# Side-chain replacements in a minibinder against the Ribonuclease 3 DRBM domain

The target was the DRBM domain of Ribonuclease 3 from Buchnera aphidicola subsp. Schizaphis graminum.

Target sequence: DPKTRLQEYLQSKHLSLPSYFIVEVYGEAHNQLFTIHCEVSTLSTSFIGKGTSRRKAEQDAARKALIKLGV

Starting minibinder sequence: SDEEKRRRFREIVERIKREYRAAVRRRDRDGIDEAAIRFTRVLNRMARRAPLRGVYREARSEYQELVREAIRAFAQ

Co-folded model of the target and the binder:
Amino acid sequence: DPKTRLQEYLQSKHLSLPSYFIVEVYGEAHNQLFTIHCEVSTLSTSFIGKGTSRRKAEQDAARKALIKLGV
Amino acid sequence: SDEEKRRRFREIVERIKREYRAAVRRRDRDGIDEAAIRFTRVLNRMARRAPLRGVYREARSEYQELVREAIRAFAQ
Repeated sequence: DPKTRLQEYLQSKHLSLPSYFIVEVYGEAHNQLFTIHCEVSTLSTSFIGKGTSRRKAEQDAARKALIKLGV
Repeated sequence: SDEEKRRRFREIVERIKREYRAAVRRRDRDGIDEAAIRFTRVLNRMARRAPLRGVYREARSEYQELVREAIRAFAQ
């Protein structure tokens, strides 16, 4: 789970935990697209994730953060 | 009427904005998420109705600003 991996990585570095904010939700009941902002304040960088559910969009944002961090 | 619907939706939007900001001030992550979900449900309802397109576009822009405000508050 990329959210768990990101949290464990940041904790191991004694950095702040990520915060996830819903930026946008488009579409209808069974065809929604969530856009999520993952913020890590100590990195001064945000990561944007998209998915068909809130959880999937958060996972996508965390995955992008891990790629940027080389984890 | 269409004008009455616009006023009613504007009032709902303003109430949710207040709830969102209050949750941010309290650093209440659950409250922020709950307000965000309510806001997006209202946006989706407005987006499907042509007479509400103006209110929808304004509210969508306002929500984006709320998110920026929350990010800034949590960065402090």

All structures and outcomes described here were computed, and none was measured in an experiment.

## Step 1: R10L, D33A, R53E and I71K

Together, R10L, D33A, R53E and I71K improved predicted binding over the starting design. In binder helix 2, Ala33 still lay against target Arg54, while the salt bridge to that arginine passed from binder Asp33 to Asp30. In helix 3, Lys71 kept the isoleucine's contacts with target Phe21, His37 and Glu39, adding a hydrogen bond to the histidine and a salt bridge to the glutamate.

Binder positions 10 (helix 1) and 53 (helix 3) had no lasting contact with the target before or after. Elsewhere, binder Arg60 lost its salt bridge to target Glu24, and binder Val67 its packing against target Val23. No single replacement could be credited, and all four entered the baseline.

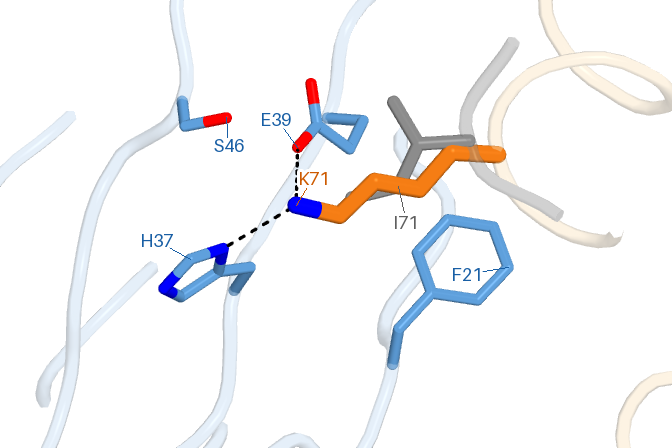
I71K with target Phe21, His37, Glu39 and Ser46, showing the old side chain in gray, the new one in orange and target residues in blue. Here and below, any dashes link polar atoms that lie close in one sampled model; the discussion ignores those that don't recur across predictions.

## Step 2: A36K

A36K was strongly disfavored by the calculation. Ala36, in binder helix 2, had rested against target Ile22, and the lysine variant could not be placed reliably on the target. A long, charged side chain probably did not fit where a methyl group had met a hydrophobic surface. The baseline kept Ala36.

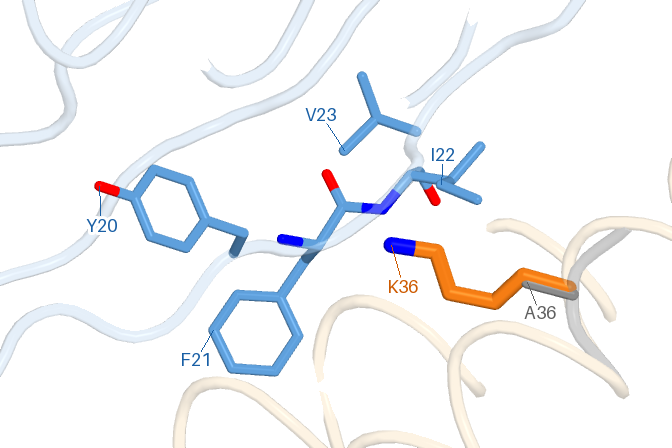
A36K overlaid on the earlier pose, with target Tyr20, Phe21, Ile22 and Val23.

## Step 3: A33L, T40V, R60Y and F74Y

The predicted effect of A33L, T40V, R60Y and F74Y was strongly negative. In the baseline, binder Ala33 and Thr40 in helix 2 had touched target Arg54 and Val25, respectively. In helix 3, Phe74 had met target Phe21, while binder Arg60 had no persistent partner. The variant gave no trustworthy binding geometry, so its contacts could not show which replacement was responsible. None was kept.

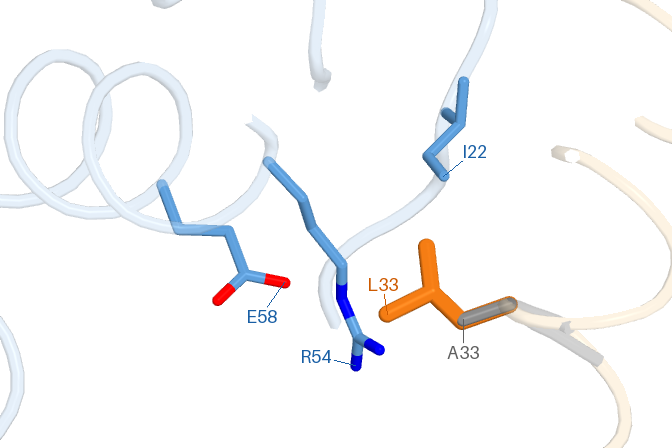
A33L overlaid on the earlier pose, with target Ile22, Arg54 and Glu58.

## Step 4: R48E

With R48E, predicted binding was greatly reduced. Arg48, in binder helix 2, had lain along target Glu28 and formed a salt bridge with it. The replacement put two negative charges close together, and this switch from attraction to repulsion was the likely cause. Binder Val67 regained contact with target Val23, without making up the loss. The baseline stood.

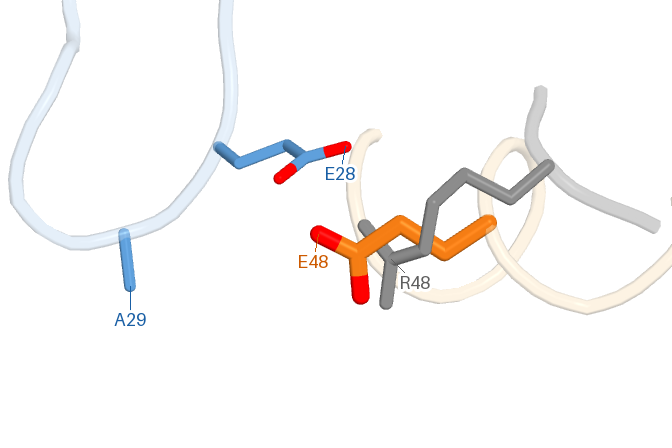
R48E with target Glu28 and Ala29.

## Step 5: R48L

R48L was expected to reduce affinity relative to the baseline. Binder Leu48 made no stable contact, giving up both the packing and the salt bridge with target Glu28, although binder Arg60 paired with target Glu24 again. The penalty was smaller than for glutamate, suggesting that losing the attraction carried one cost and adding repulsion another. Arginine was retained.

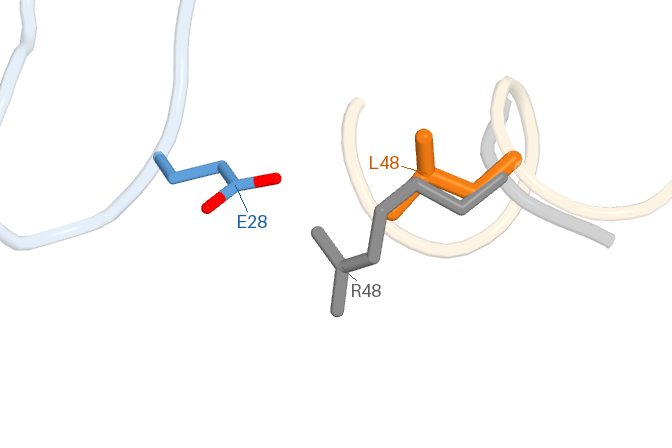
R48L with target Glu28.

## Step 6: A33L

On its own, A33L was expected to hurt binding severely. The binder adopted a different pose, with Leu33 against target Val23, whereas the alanine had sat against target Arg54. The original arrangement apparently had too little room for leucine at this point on helix 2. This replacement might have sufficed to explain step 3, though that did not clear the other three. Ala33 stayed in the baseline.

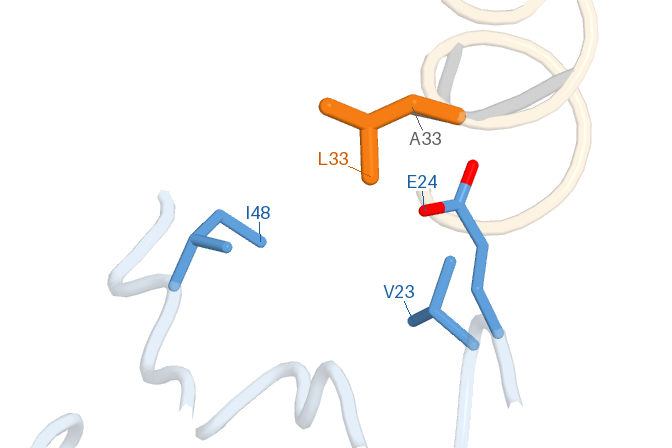
A33L with the old binder overlaid on the new pose, beside target Val23, Glu24 and Ile48.

## Step 7: E14R, I16L, R48G and Y63I

Combining E14R, I16L, R48G and Y63I sharply reduced predicted binding. Positions 14 and 16, in binder helix 1, had no regular target partners in either design. Binder Gly48 lost the arginine's interactions with target Glu28. In helix 3, Tyr63 had hydrogen-bonded to the backbone of target Ile22 and leaned on target Val23, whereas isoleucine, lacking a hydroxyl, only grazed the valine.

Binder Asn44 also lost its hydrogen bond to the backbone of target Gly27, while binder Thr40 and Arg60 gained contacts with target Glu24. The losses at binder positions 48 and 63 were plausible causes, but their shares could not be separated. The set was discarded.

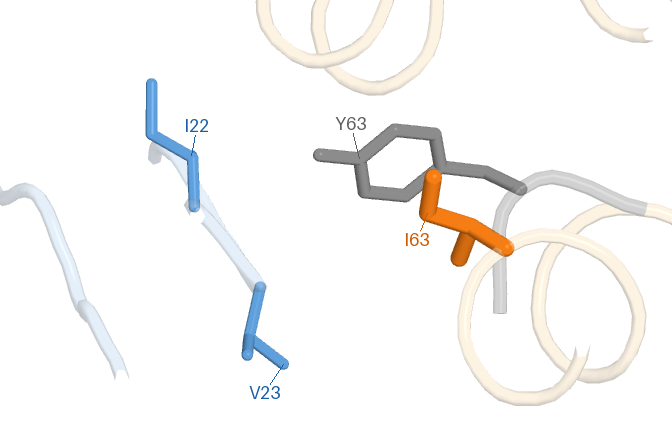
Y63I with target Ile22 and Val23.

## Step 8: R29Q

R29Q was expected to enhance affinity. In the baseline, Arg29 in binder helix 2 had hydrogen-bonded to target Ser19. Glutamine instead nestled against that serine and hydrogen-bonded to the backbone of target Tyr20. Its shorter, neutral side chain, able to both donate and accept hydrogen bonds, may have suited this strand better.

Binder Phe74 also gained contact with target Ser19, while binder Arg48 lost its close packing with target Glu28. The variant became the baseline.

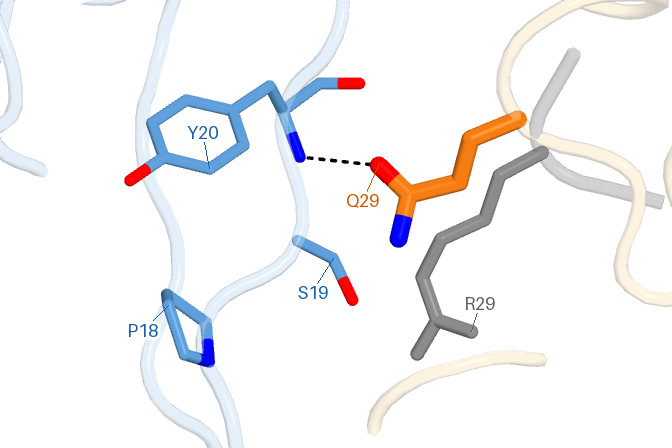
R29Q with target Pro18, Ser19 and Tyr20.

## Step 9: D30T, A70T, F74D and A75R

The calculation heavily disfavored the combination of D30T, A70T, F74D and A75R. Binder Asp30 had formed the salt bridge to target Arg54. In helix 3, Ala70 had touched target Phe21, binder Phe74 had covered target Ser19 and Phe21, and binder Ala75 had just brushed target Ser41.

No dependable complex emerged for the variant. Removing a charge pair while making a hydrophobic patch more polar could account for this, but no replacement was isolated. The baseline was left as it was.

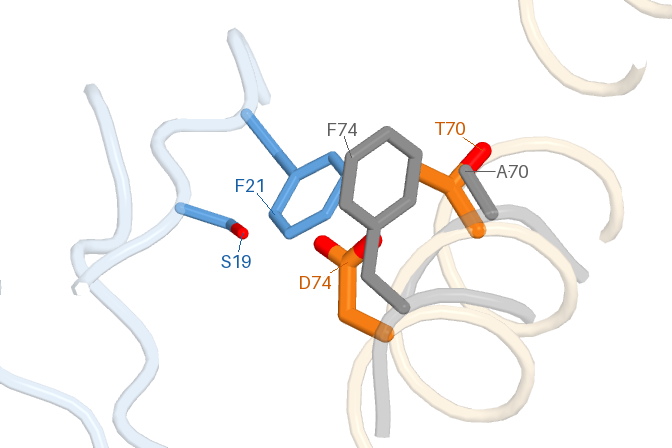
F74D and A70T overlaid on the earlier pose, with target Ser19 and Phe21.

## Step 10: T40F

For T40F, the predicted effect was positive. Thr40, in binder helix 2, had contacted only target Val25, whereas the phenylalanine ring spread across target Val23, Glu24 and Val25. Binder Asn44 also gained a hydrogen bond to the backbone of target Val25. The broad nonpolar ring probably buried more of this strand than threonine could. Phe40 was carried into the baseline.

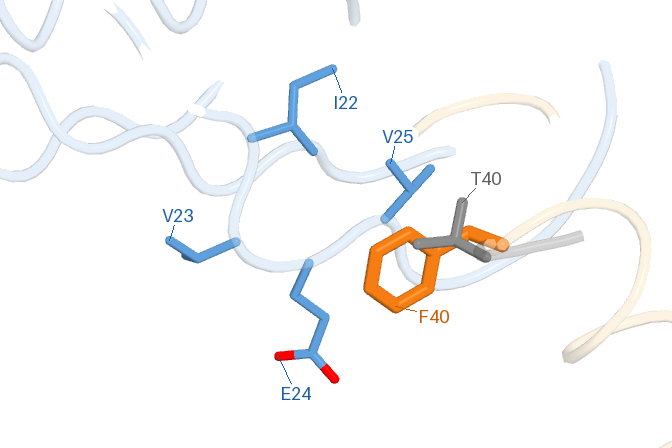
T40F with target Ile22, Val23, Glu24 and Val25.

## Step 11: I37V, F40Y, A70S and K71E

As a group, I37V, F40Y, A70S and K71E were expected to reduce affinity greatly. Ile37, in binder helix 2, had sat against target Ile22 and Phe34, and valine shortened it. The replacements at binder positions 40 and 70 added hydroxyls to nonpolar contacts, and binder Glu71 reversed the charge that had paired with target Glu39. Any of these could have contributed, but the variant's placement was too uncertain to tell. All four were dropped.

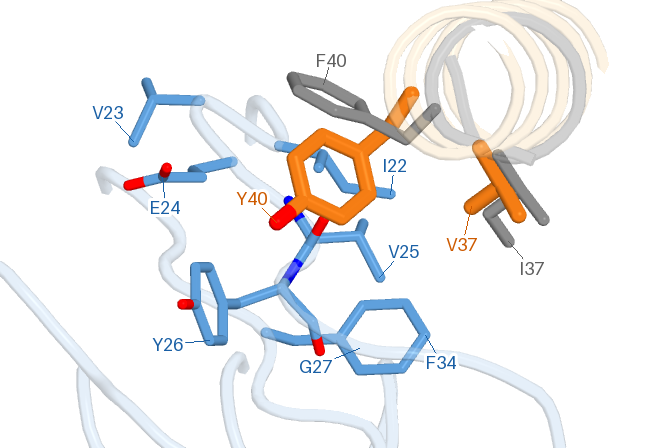
F40Y and I37V overlaid on the earlier pose, with target Ile22 through Gly27 and Phe34.

## Step 12: V67L

V67L left predicted binding essentially unchanged. Val67, in binder helix 3, had only skimmed target Phe21, Ile22 and Val23. The longer leucine made fuller contact with target Phe21 and Val23, and the contacts did not explain why this brought no benefit. The baseline kept valine.

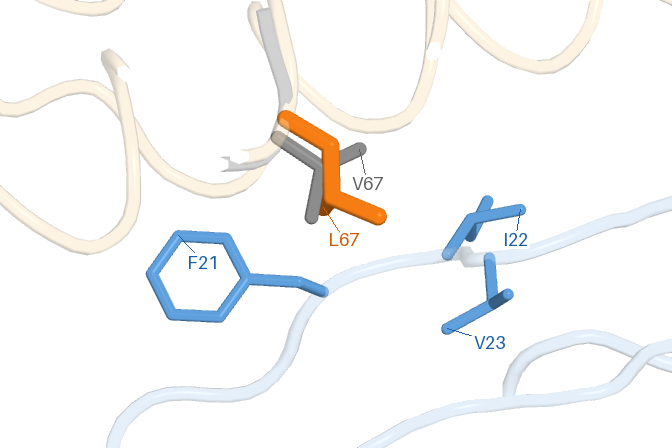
V67L with target Phe21, Ile22 and Val23.

## Step 13: K71I

K71I restored the starting residue, and its predicted effect was about neutral. Binder Ile71 still touched target Phe21 and Glu39, but lacked the lysine's salt bridge and its interactions with target His37. Those polar bonds therefore seemed to offer little net advantage, perhaps because forming them meant shedding bound water. This also cautioned against crediting I71K for step 1. Lys71 remained in the baseline.

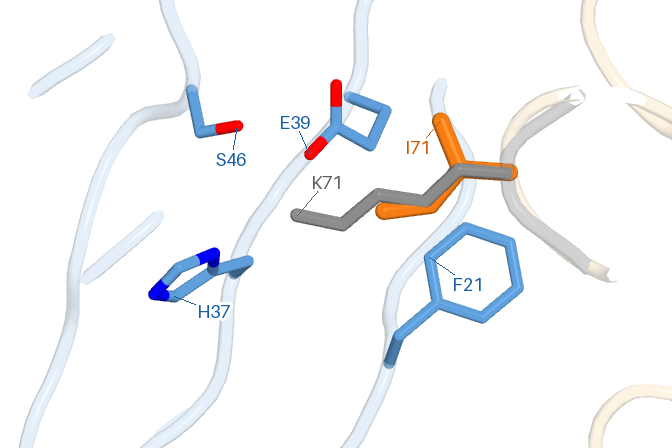
K71I with target Phe21, His37, Glu39 and Ser46.

## Step 14: A70L

A70L was expected to hurt binding badly. Like alanine, Leu70 in binder helix 3 contacted target Phe21. However, binder Gln29 lost both its contact with target Ser19 and its hydrogen bond to target Tyr20, and binder Lys71 no longer rested on target His37. The extra bulk probably propped the binder away from the target's strands, disturbing contacts on both helices. The replacement was not adopted.

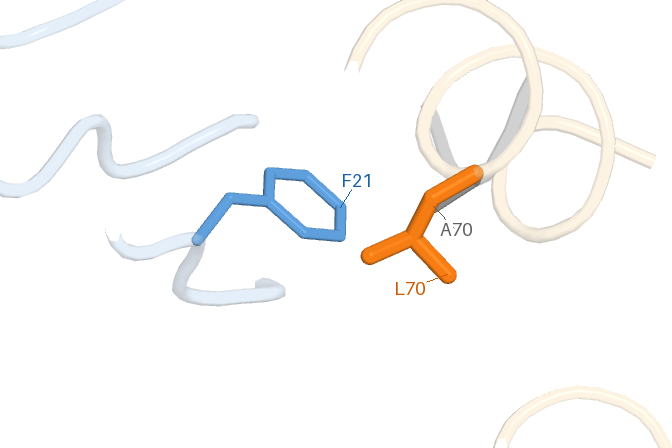
A70L with target Phe21.

## Step 15: F40K

After F40K, predicted binding was much reduced. Binder Phe40 had covered target Val23 through Val25, and with lysine the calculation found no convincing arrangement of the two proteins. Although target Glu24 offered an opposite charge, the site appeared to need nonpolar coverage of the flanking valines more than an ion pair. Phenylalanine stayed.

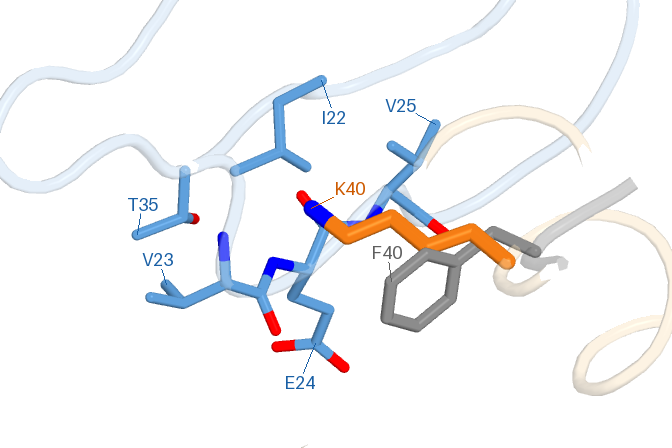
F40K overlaid on the earlier pose, with target Ile22 through Val25 and Thr35.

## Step 16: D30Q

D30Q had a large negative predicted effect. Asp30, in binder helix 2, had paired with target Arg54, and neutral glutamine could not form that salt bridge. The variant had no well-defined position on the target. This suggested that the charge pair helped to anchor the binder, although glutamine's extra length might also have mattered. The baseline kept Asp30.

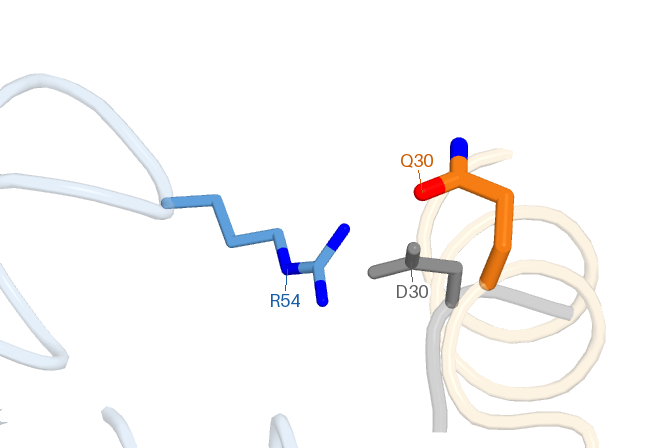
D30Q overlaid on the earlier pose, with target Arg54.

## Step 17: D30E, Y63F, V67I and A70E

The set D30E, Y63F, V67I and A70E was strongly disfavored by the calculation. Binder Glu30 preserved the salt bridge to target Arg54, and binder Ile67 settled against target Val23. Binder Phe63, however, lost both the hydrogen bond to target Ile22 and the contact with target Val23, while binder Glu70 no longer engaged target Phe21.

Elsewhere, binder Gln64 gained a hydrogen bond to target Glu24, and binder Lys71 lost its packing with target His37. The contacts pointed toward Y63F and A70E as causes without isolating either. Nothing was carried forward.

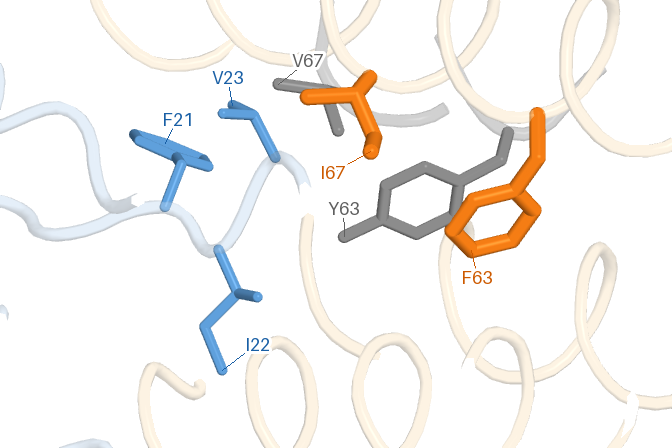
V67I and Y63F with target Phe21, Ile22 and Val23.

## Step 18: A70Y

A70Y was expected to reduce affinity steeply. Binder Ala70 had fitted against target Phe21, and the tyrosine variant yielded no reliable bound structure. Together with A70L, this implied that the space between helix 3 and the target's ring was too tight for a large side chain. Alanine was retained.

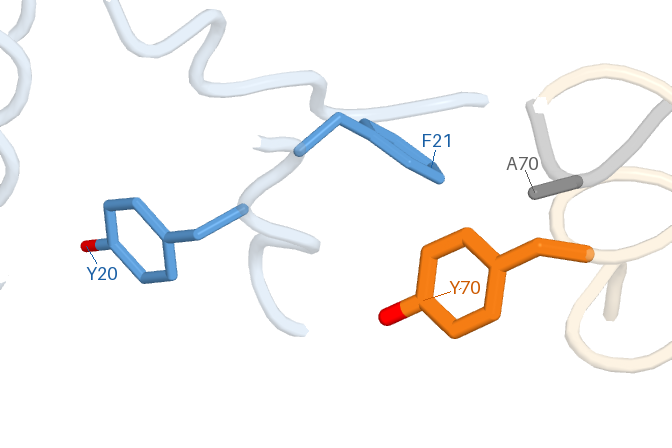
A70Y with target Tyr20 and Phe21.

## Final design: R10L, R29Q, D33A, T40F, R53E and I71K

The best design was the baseline established in step 10, which combined the replacements from steps 1, 8 and 10. Its predicted binding was greatly improved over the start, and its interface was modelled with confidence.

Final sequence: SDEEKRRRFLEIVERIKREYRAAVRRRDQDGIAEAAIRFFRVLNRMARRAPLEGVYREARSEYQELVREAKRAFAQ

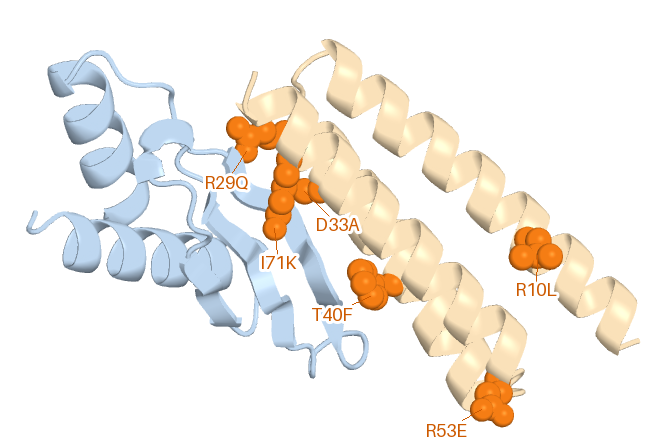
The whole final complex, with the target in pale blue, the binder in pale orange and side chains that differ from the start as orange spheres.

## What the predictions favored for this target

The predictions favored a binder that laid helices 2 and 3 along the target strand from Ser19 to Val25, with nonpolar side chains matched to the available space. A large ring suited binder position 40, over target Val23 to Val25. Small alanines suited binder positions 33, 36 and 70, facing target Arg54, Ile22 and Phe21, respectively. Binder Ile37 and Phe74 extended this surface, though neither was varied alone.

Among polar contacts, the calculation favored an acid at binder position 30 opposite target Arg54, arginine at position 48 opposite target Glu28, and glutamine at position 29, reaching the backbone of target Tyr20. Binder Asn44 and Tyr63 also hydrogen-bonded to the target backbone, and binder Arg60 paired with target Glu24 in the final model, but their individual worth was not established. The binder had some latitude at position 67 (valine or leucine) and position 71 (lysine or isoleucine).

The changes to avoid in the binder, according to the predictions, were bulky nonpolar or aromatic residues at positions 33 and 70, lysine at the hydrophobic contacts of positions 36 and 40, loss of the charge at position 30 or 48, and an acid facing target Glu28.